The target is the plasmid maintenance system killer protein from Alphaproteobacteria.

Target sequence: MREFQSFDRQGWKRLEILDAAMSLADLAGLPSNRLEALKGDRAGQYSVRINQQWRICFEWAASARGPSHVEIVDYH

Starting nanobody (VHH), numbered sequentially along the chain: EVQLVESGGGLVQAGESLRLSCAASGSISNANIIGWYRQPPGKQREGVAAILRSGVIVYAESVKGRFAISKANAKNTVYLQMNSLRPEDTAVYYCKVYLGSSHYWGQGTQVTVSS

All structures and outcomes here are computed predictions of the interface and its quality, and none has been tested experimentally.

## Trial 1: I33L and L52F

In the binder, Ile33 of CDR1 rests against the target's helical Trp12 and Leu15, and Leu52 of CDR2 against Asp19. With I33L and L52F, the variant ranks far below the starting design. It has no reliable binding pose. The reshaped side chains may fit the helix poorly, but their effects cannot be separated.

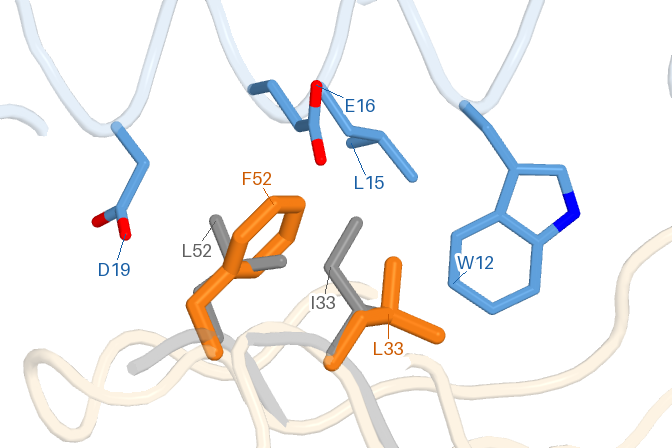
I33L and L52F overlaid on the earlier pose, with old side chains gray, new ones orange, and target Trp12, Leu15, Glu16 and Asp19 blue. Dashes in these pictures mark polar contacts in a single prediction; the text goes by what most predictions agree on, which may be fewer bonds.

## Trial 2: S54D

CDR2 Ser54 hydrogen-bonds to target Asp19 through both backbone and side chain. S54D is predicted to be strongly deleterious. No dependable complex emerges, plausibly because a carboxylate replaces a hydrogen-bond donor and repels Asp19.

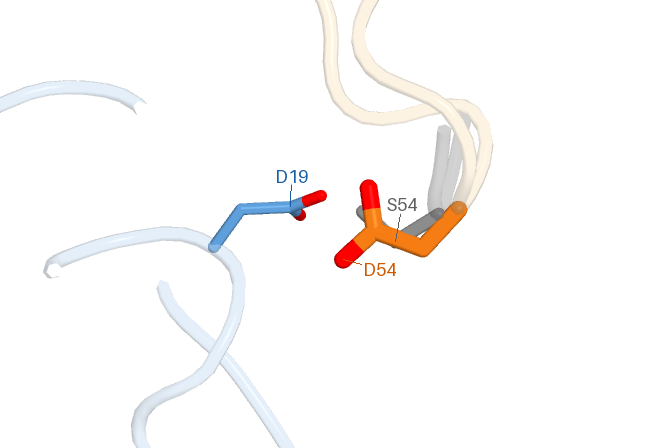
S54D overlaid on the earlier pose, beside target Asp19.

## Trial 3: S54A and I57T

S54A removes the hydroxyl that bonds to target Asp19, while I57T changes a CDR2 residue that only grazes target Val70. The pair scores far below the working design. The binder cannot be placed with confidence. The missing hydroxyl is a likely cause, though Thr57 may contribute.

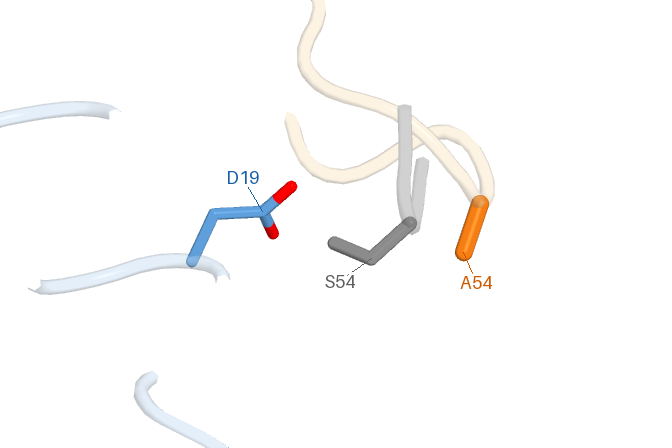
S54A superimposed on the earlier pose, near target Asp19.

## Trial 4: S54Q and V56T

S54Q lengthens the polar side chain facing target Asp19, and V56T adds a hydroxyl where CDR2 Val56 meets target Val70. This variant ranks lower. Its pose is uncertain. Glutamine may be too long to copy serine's bond, or threonine may suit its nonpolar neighbour less well.

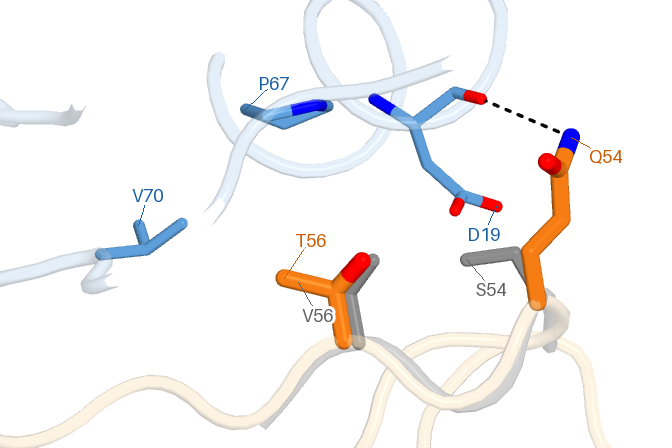
S54Q and V56T with target Asp19, Pro67 and Val70.

## Trial 5: S54D and Y98R

S54D, opposite target Asp19, is now paired with Y98R in CDR3, where tyrosine lies against target Trp12 and Glu16. Together they are expected to hurt. No trustworthy pose shows whether Arg98 reaches Glu16, and repulsion between binder Asp54 and target Asp19 remains a plausible problem.

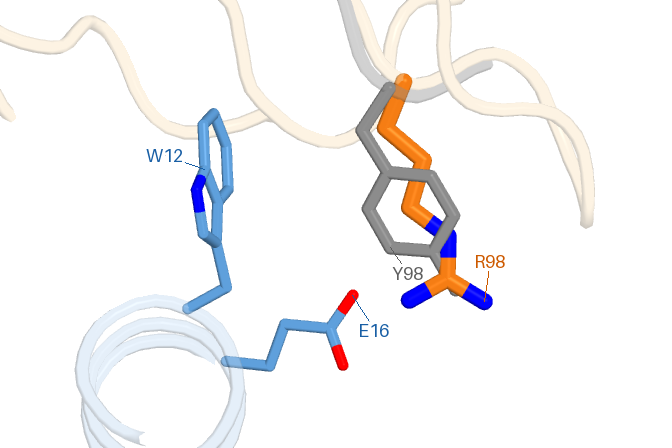
Y98R overlaid on the earlier pose, with target Trp12 and Glu16.

## Trial 6: N32H and I33V

In CDR1, N32H puts a ring at a position that just brushes target Glu16, and I33V shortens the side chain on target Trp12 and Leu15. The variant ranks much lower, so the starting sequence remains the working design. Without a reliable pose, contacts cannot explain the drop or assign it to either substitution.

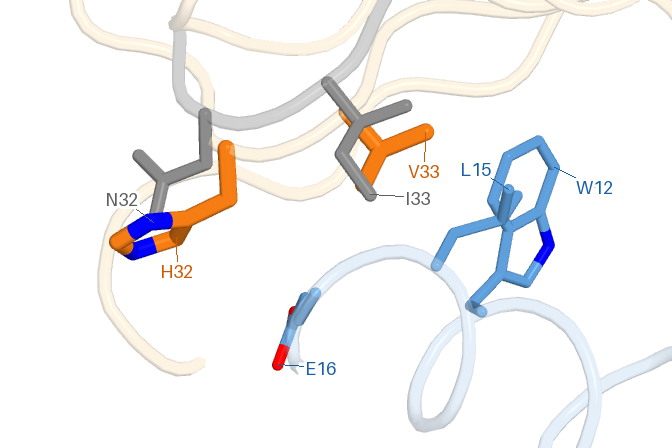
N32H and I33V with target Trp12, Leu15 and Glu16.

## Trial 7: Y59I and Y98M

CDR2 Tyr59 forms main-chain hydrogen bonds with target Val70 and Ile72, while binder Tyr98 leans on target Trp12 and Glu16. Y59I with Y98M is predicted to be beneficial, and both enter the working design.

Ile59 keeps the backbone bonds, and Met98 contacts Glu16. A β-branched isoleucine may favor the extended backbone that pairs with the target strand, or flexible methionine may settle more easily beside the helix. Neither effect is isolated.

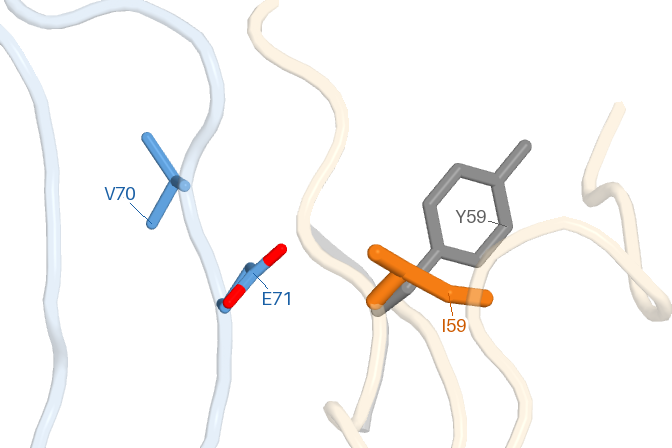
Y59I beside target Val70 and Glu71.

## Trial 8: L52V

In the working design, Leu52 touches both Leu15 and Asp19 of the target. Shortening it with L52V is expected to hurt badly. Val52 reaches only Asp19, which suggests that leucine's hydrophobic contact with Leu15 matters. Elsewhere, binder Ile33 loses target Glu16 and binder Trp105 loses target Asp8, although a close approach between binder Glu61 and the similarly charged target Glu71 also disappears.

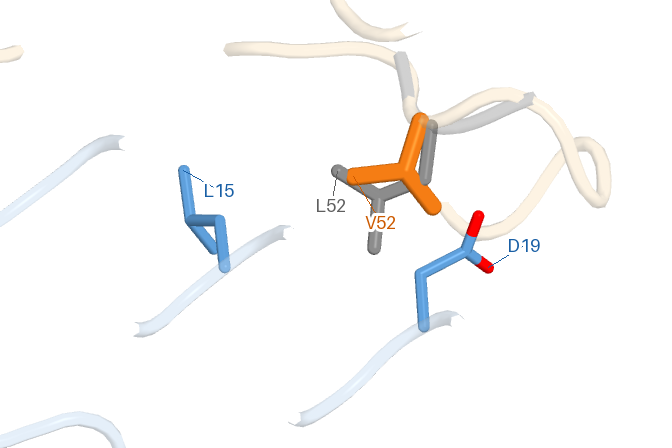
L52V with target Leu15 and Asp19.

## Trial 9: I57L

I57L moves the branch point of a CDR2 side chain that has only a glancing contact with target Val70. The variant scores above the working design and replaces it. Leu57 is just as peripheral, so the contacts do not explain the gain.

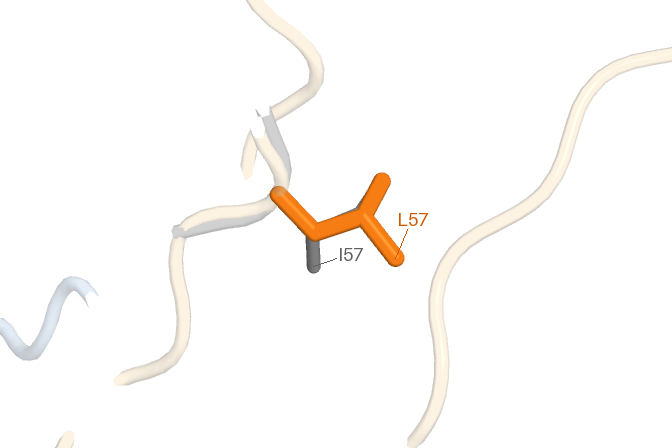
I57L, with no target residue close enough to be drawn.

## Trial 10: L52I and K96S

L52I reshapes the side chain spanning target Leu15 and Asp19, and K96S shortens a CDR3 lysine lying against target Trp12. The combination ranks lower and is set aside. Both new residues keep those neighbours, but the backbone of binder Arg53 loses its hydrogen bond to Asp19. Branching nearer the backbone at position 52 may disturb CDR2, though this trial cannot separate the substitutions.

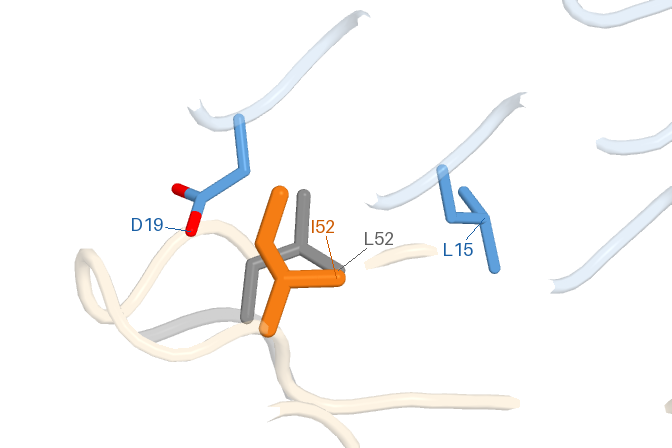
L52I with target Leu15 and Asp19.

## Trial 11: I33V and K96S

I33V trims the CDR1 residue now touching target Trp12, Leu15 and Glu16, while K96S again replaces the lysine beside Trp12. This pair ranks higher and is carried forward.

Val33 retains its neighbours, and Ser96 adds a hydrogen bond to Trp12. Binder Asn32, Met98 and His103 gain contacts with target Glu16, Lys13 and Arg9, respectively. The smaller side chains probably let the loops sit closer to the helix. The losses in trials 6 and 10 may therefore stem from N32H and L52I, although trial 6 has a different background.

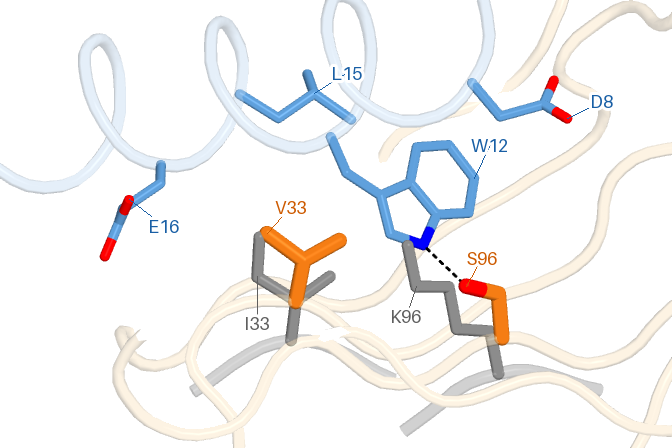
I33V and K96S with target Asp8, Trp12, Leu15 and Glu16.

## Trial 12: L52F

L52F, now alone, puts an aromatic ring where leucine meets target Leu15 and Asp19. It scores far below the working design. Phe52 keeps those partners and also reaches target Leu18, but binder Arg53 and Ser54 lose their backbone bonds to Asp19, and binder Val56 leaves target Val70. The ring seems to wedge CDR2 away, costing more than its extra contact provides.

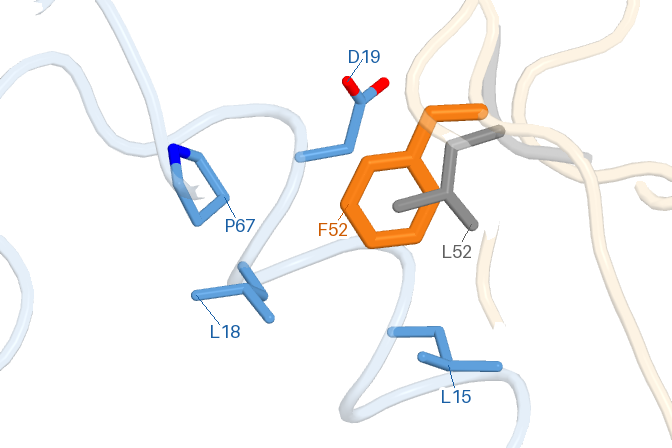
L52F with target Leu15, Leu18, Asp19 and Pro67.

## Trial 13: R53H

CDR2 Arg53 bonds to target Asp19 through its backbone. R53H is predicted to be roughly neutral, and the working design keeps arginine. His53 makes the same bond, which probably explains the tolerance for a different side chain. Framework Arg45 loses contact with target Asp8 at little apparent cost.

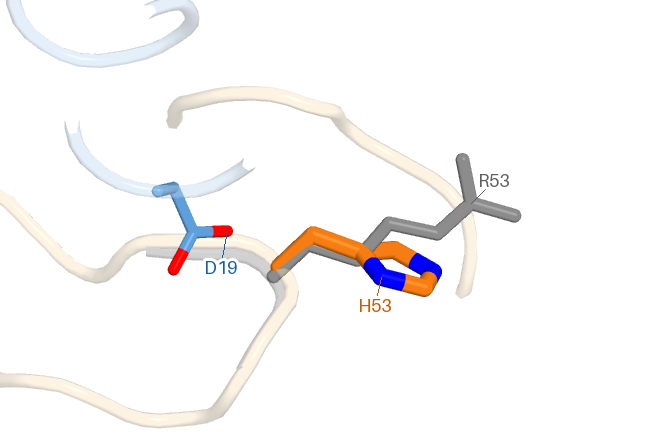
R53H beside target Asp19.

## Trial 14: V33P and L52F

V33P places proline where valine touches target Trp12, Leu15 and Glu16, and L52F enlarges the residue over target Leu15 and Asp19. The prediction is strongly deleterious.

Pro33 retains only Trp12, while Phe52 extends its reach to Glu16. Binder Tyr37 gains a hydrogen bond to Trp12, but binder Asn32 separates from Glu16 and binder Arg53 again loses its bond to Asp19. Phenylalanine alone is already costly, so proline's share is unclear.

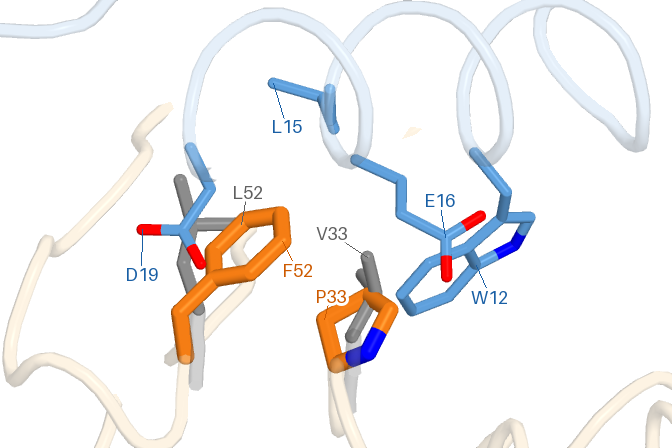
V33P and L52F with target Trp12, Leu15, Glu16 and Asp19.

## Trial 15: L52Y and S96A

L52Y brings a phenol ring to the site facing target Leu15 and Asp19, and S96A removes the hydroxyl bonded to target Trp12. The variant ranks far lower. No convincing pose is found. Crowding at position 52, the lost bond at position 96, or both could be responsible.

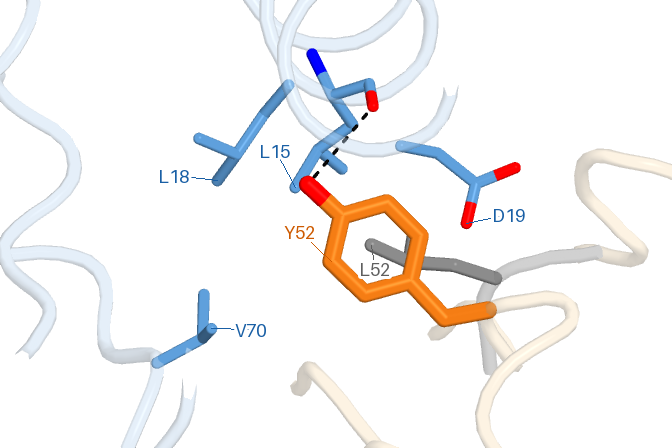
L52Y with target Leu15, Leu18, Asp19 and Val70.

## Trial 16: S96K

S96K restores lysine in place of the serine that touches and hydrogen-bonds to target Trp12. The reversal scores far below the working design. Lys96 still meets Trp12 but makes no hydrogen bond, and binder Val33, Met98 and His103 lose target Glu16, Lys13 and Arg9, respectively. This isolates the value of Ser96 in the Val33 background, probably due to both its hydroxyl and its small size.

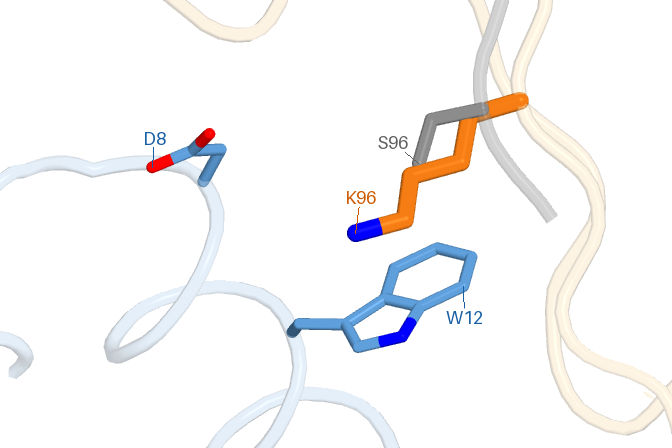
S96K with target Asp8 and Trp12.

## The resulting design

The best design comes from trial 11. It carries I33V, I57L, Y59I, K96S and Y98M, and ranks far above the start.

Final sequence: EVQLVESGGGLVQAGESLRLSCAASGSISNANVIGWYRQPPGKQREGVAAILRSGVLVIAESVKGRFAISKANAKNTVYLQMNSLRPEDTAVYYCSVMLGSSHYWGQGTQVTVSS

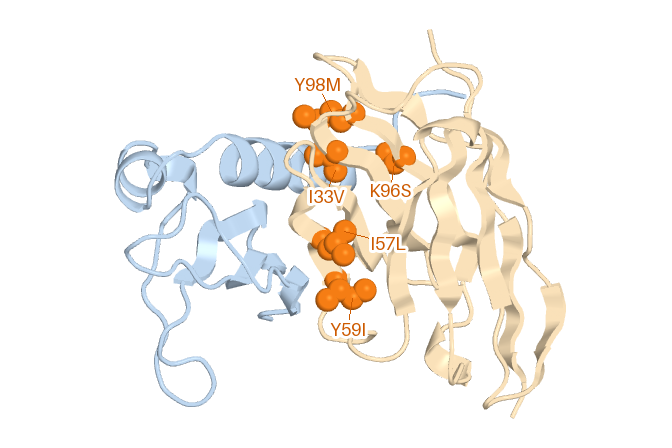
The final complex, with the target pale blue, the binder pale orange and the substituted side chains as orange spheres.

## What this target wants from a binder

Along the target helix, the predictions favor compact side chains that allow a close fit. Binder Ser96 offers a hydroxyl to target Trp12, with Val33, Ala50, Met98 and His103 gathered around the same ring, while binder Asn32 bonds to target Glu16. Leucine is the preferred residue among those tried at binder position 52, apparently because it reaches target Leu15 while letting the backbones of binder Arg53 and Ser54 hold target Asp19. Serine is favored at position 54, whereas position 53 also accepts histidine.

At the target strand, the modelled interface relies on backbone pairing by binder Ile59 and Glu61, and on nonpolar contacts from binder Val56 and Val58 around target Val70 and Ile72. Leucine is preferred to isoleucine at binder position 57, for no evident reason. Framework Arg45, Glu61 and Lys64 form salt bridges with target Asp8, Arg42 and Glu71, respectively, though no trial tests them.

The predictions argue against an acid facing target Asp19, lysine at binder position 96, and aromatic or β-branched residues at position 52. Added bulk is disfavored when it costs CDR2 its backbone hydrogen bonds to the target.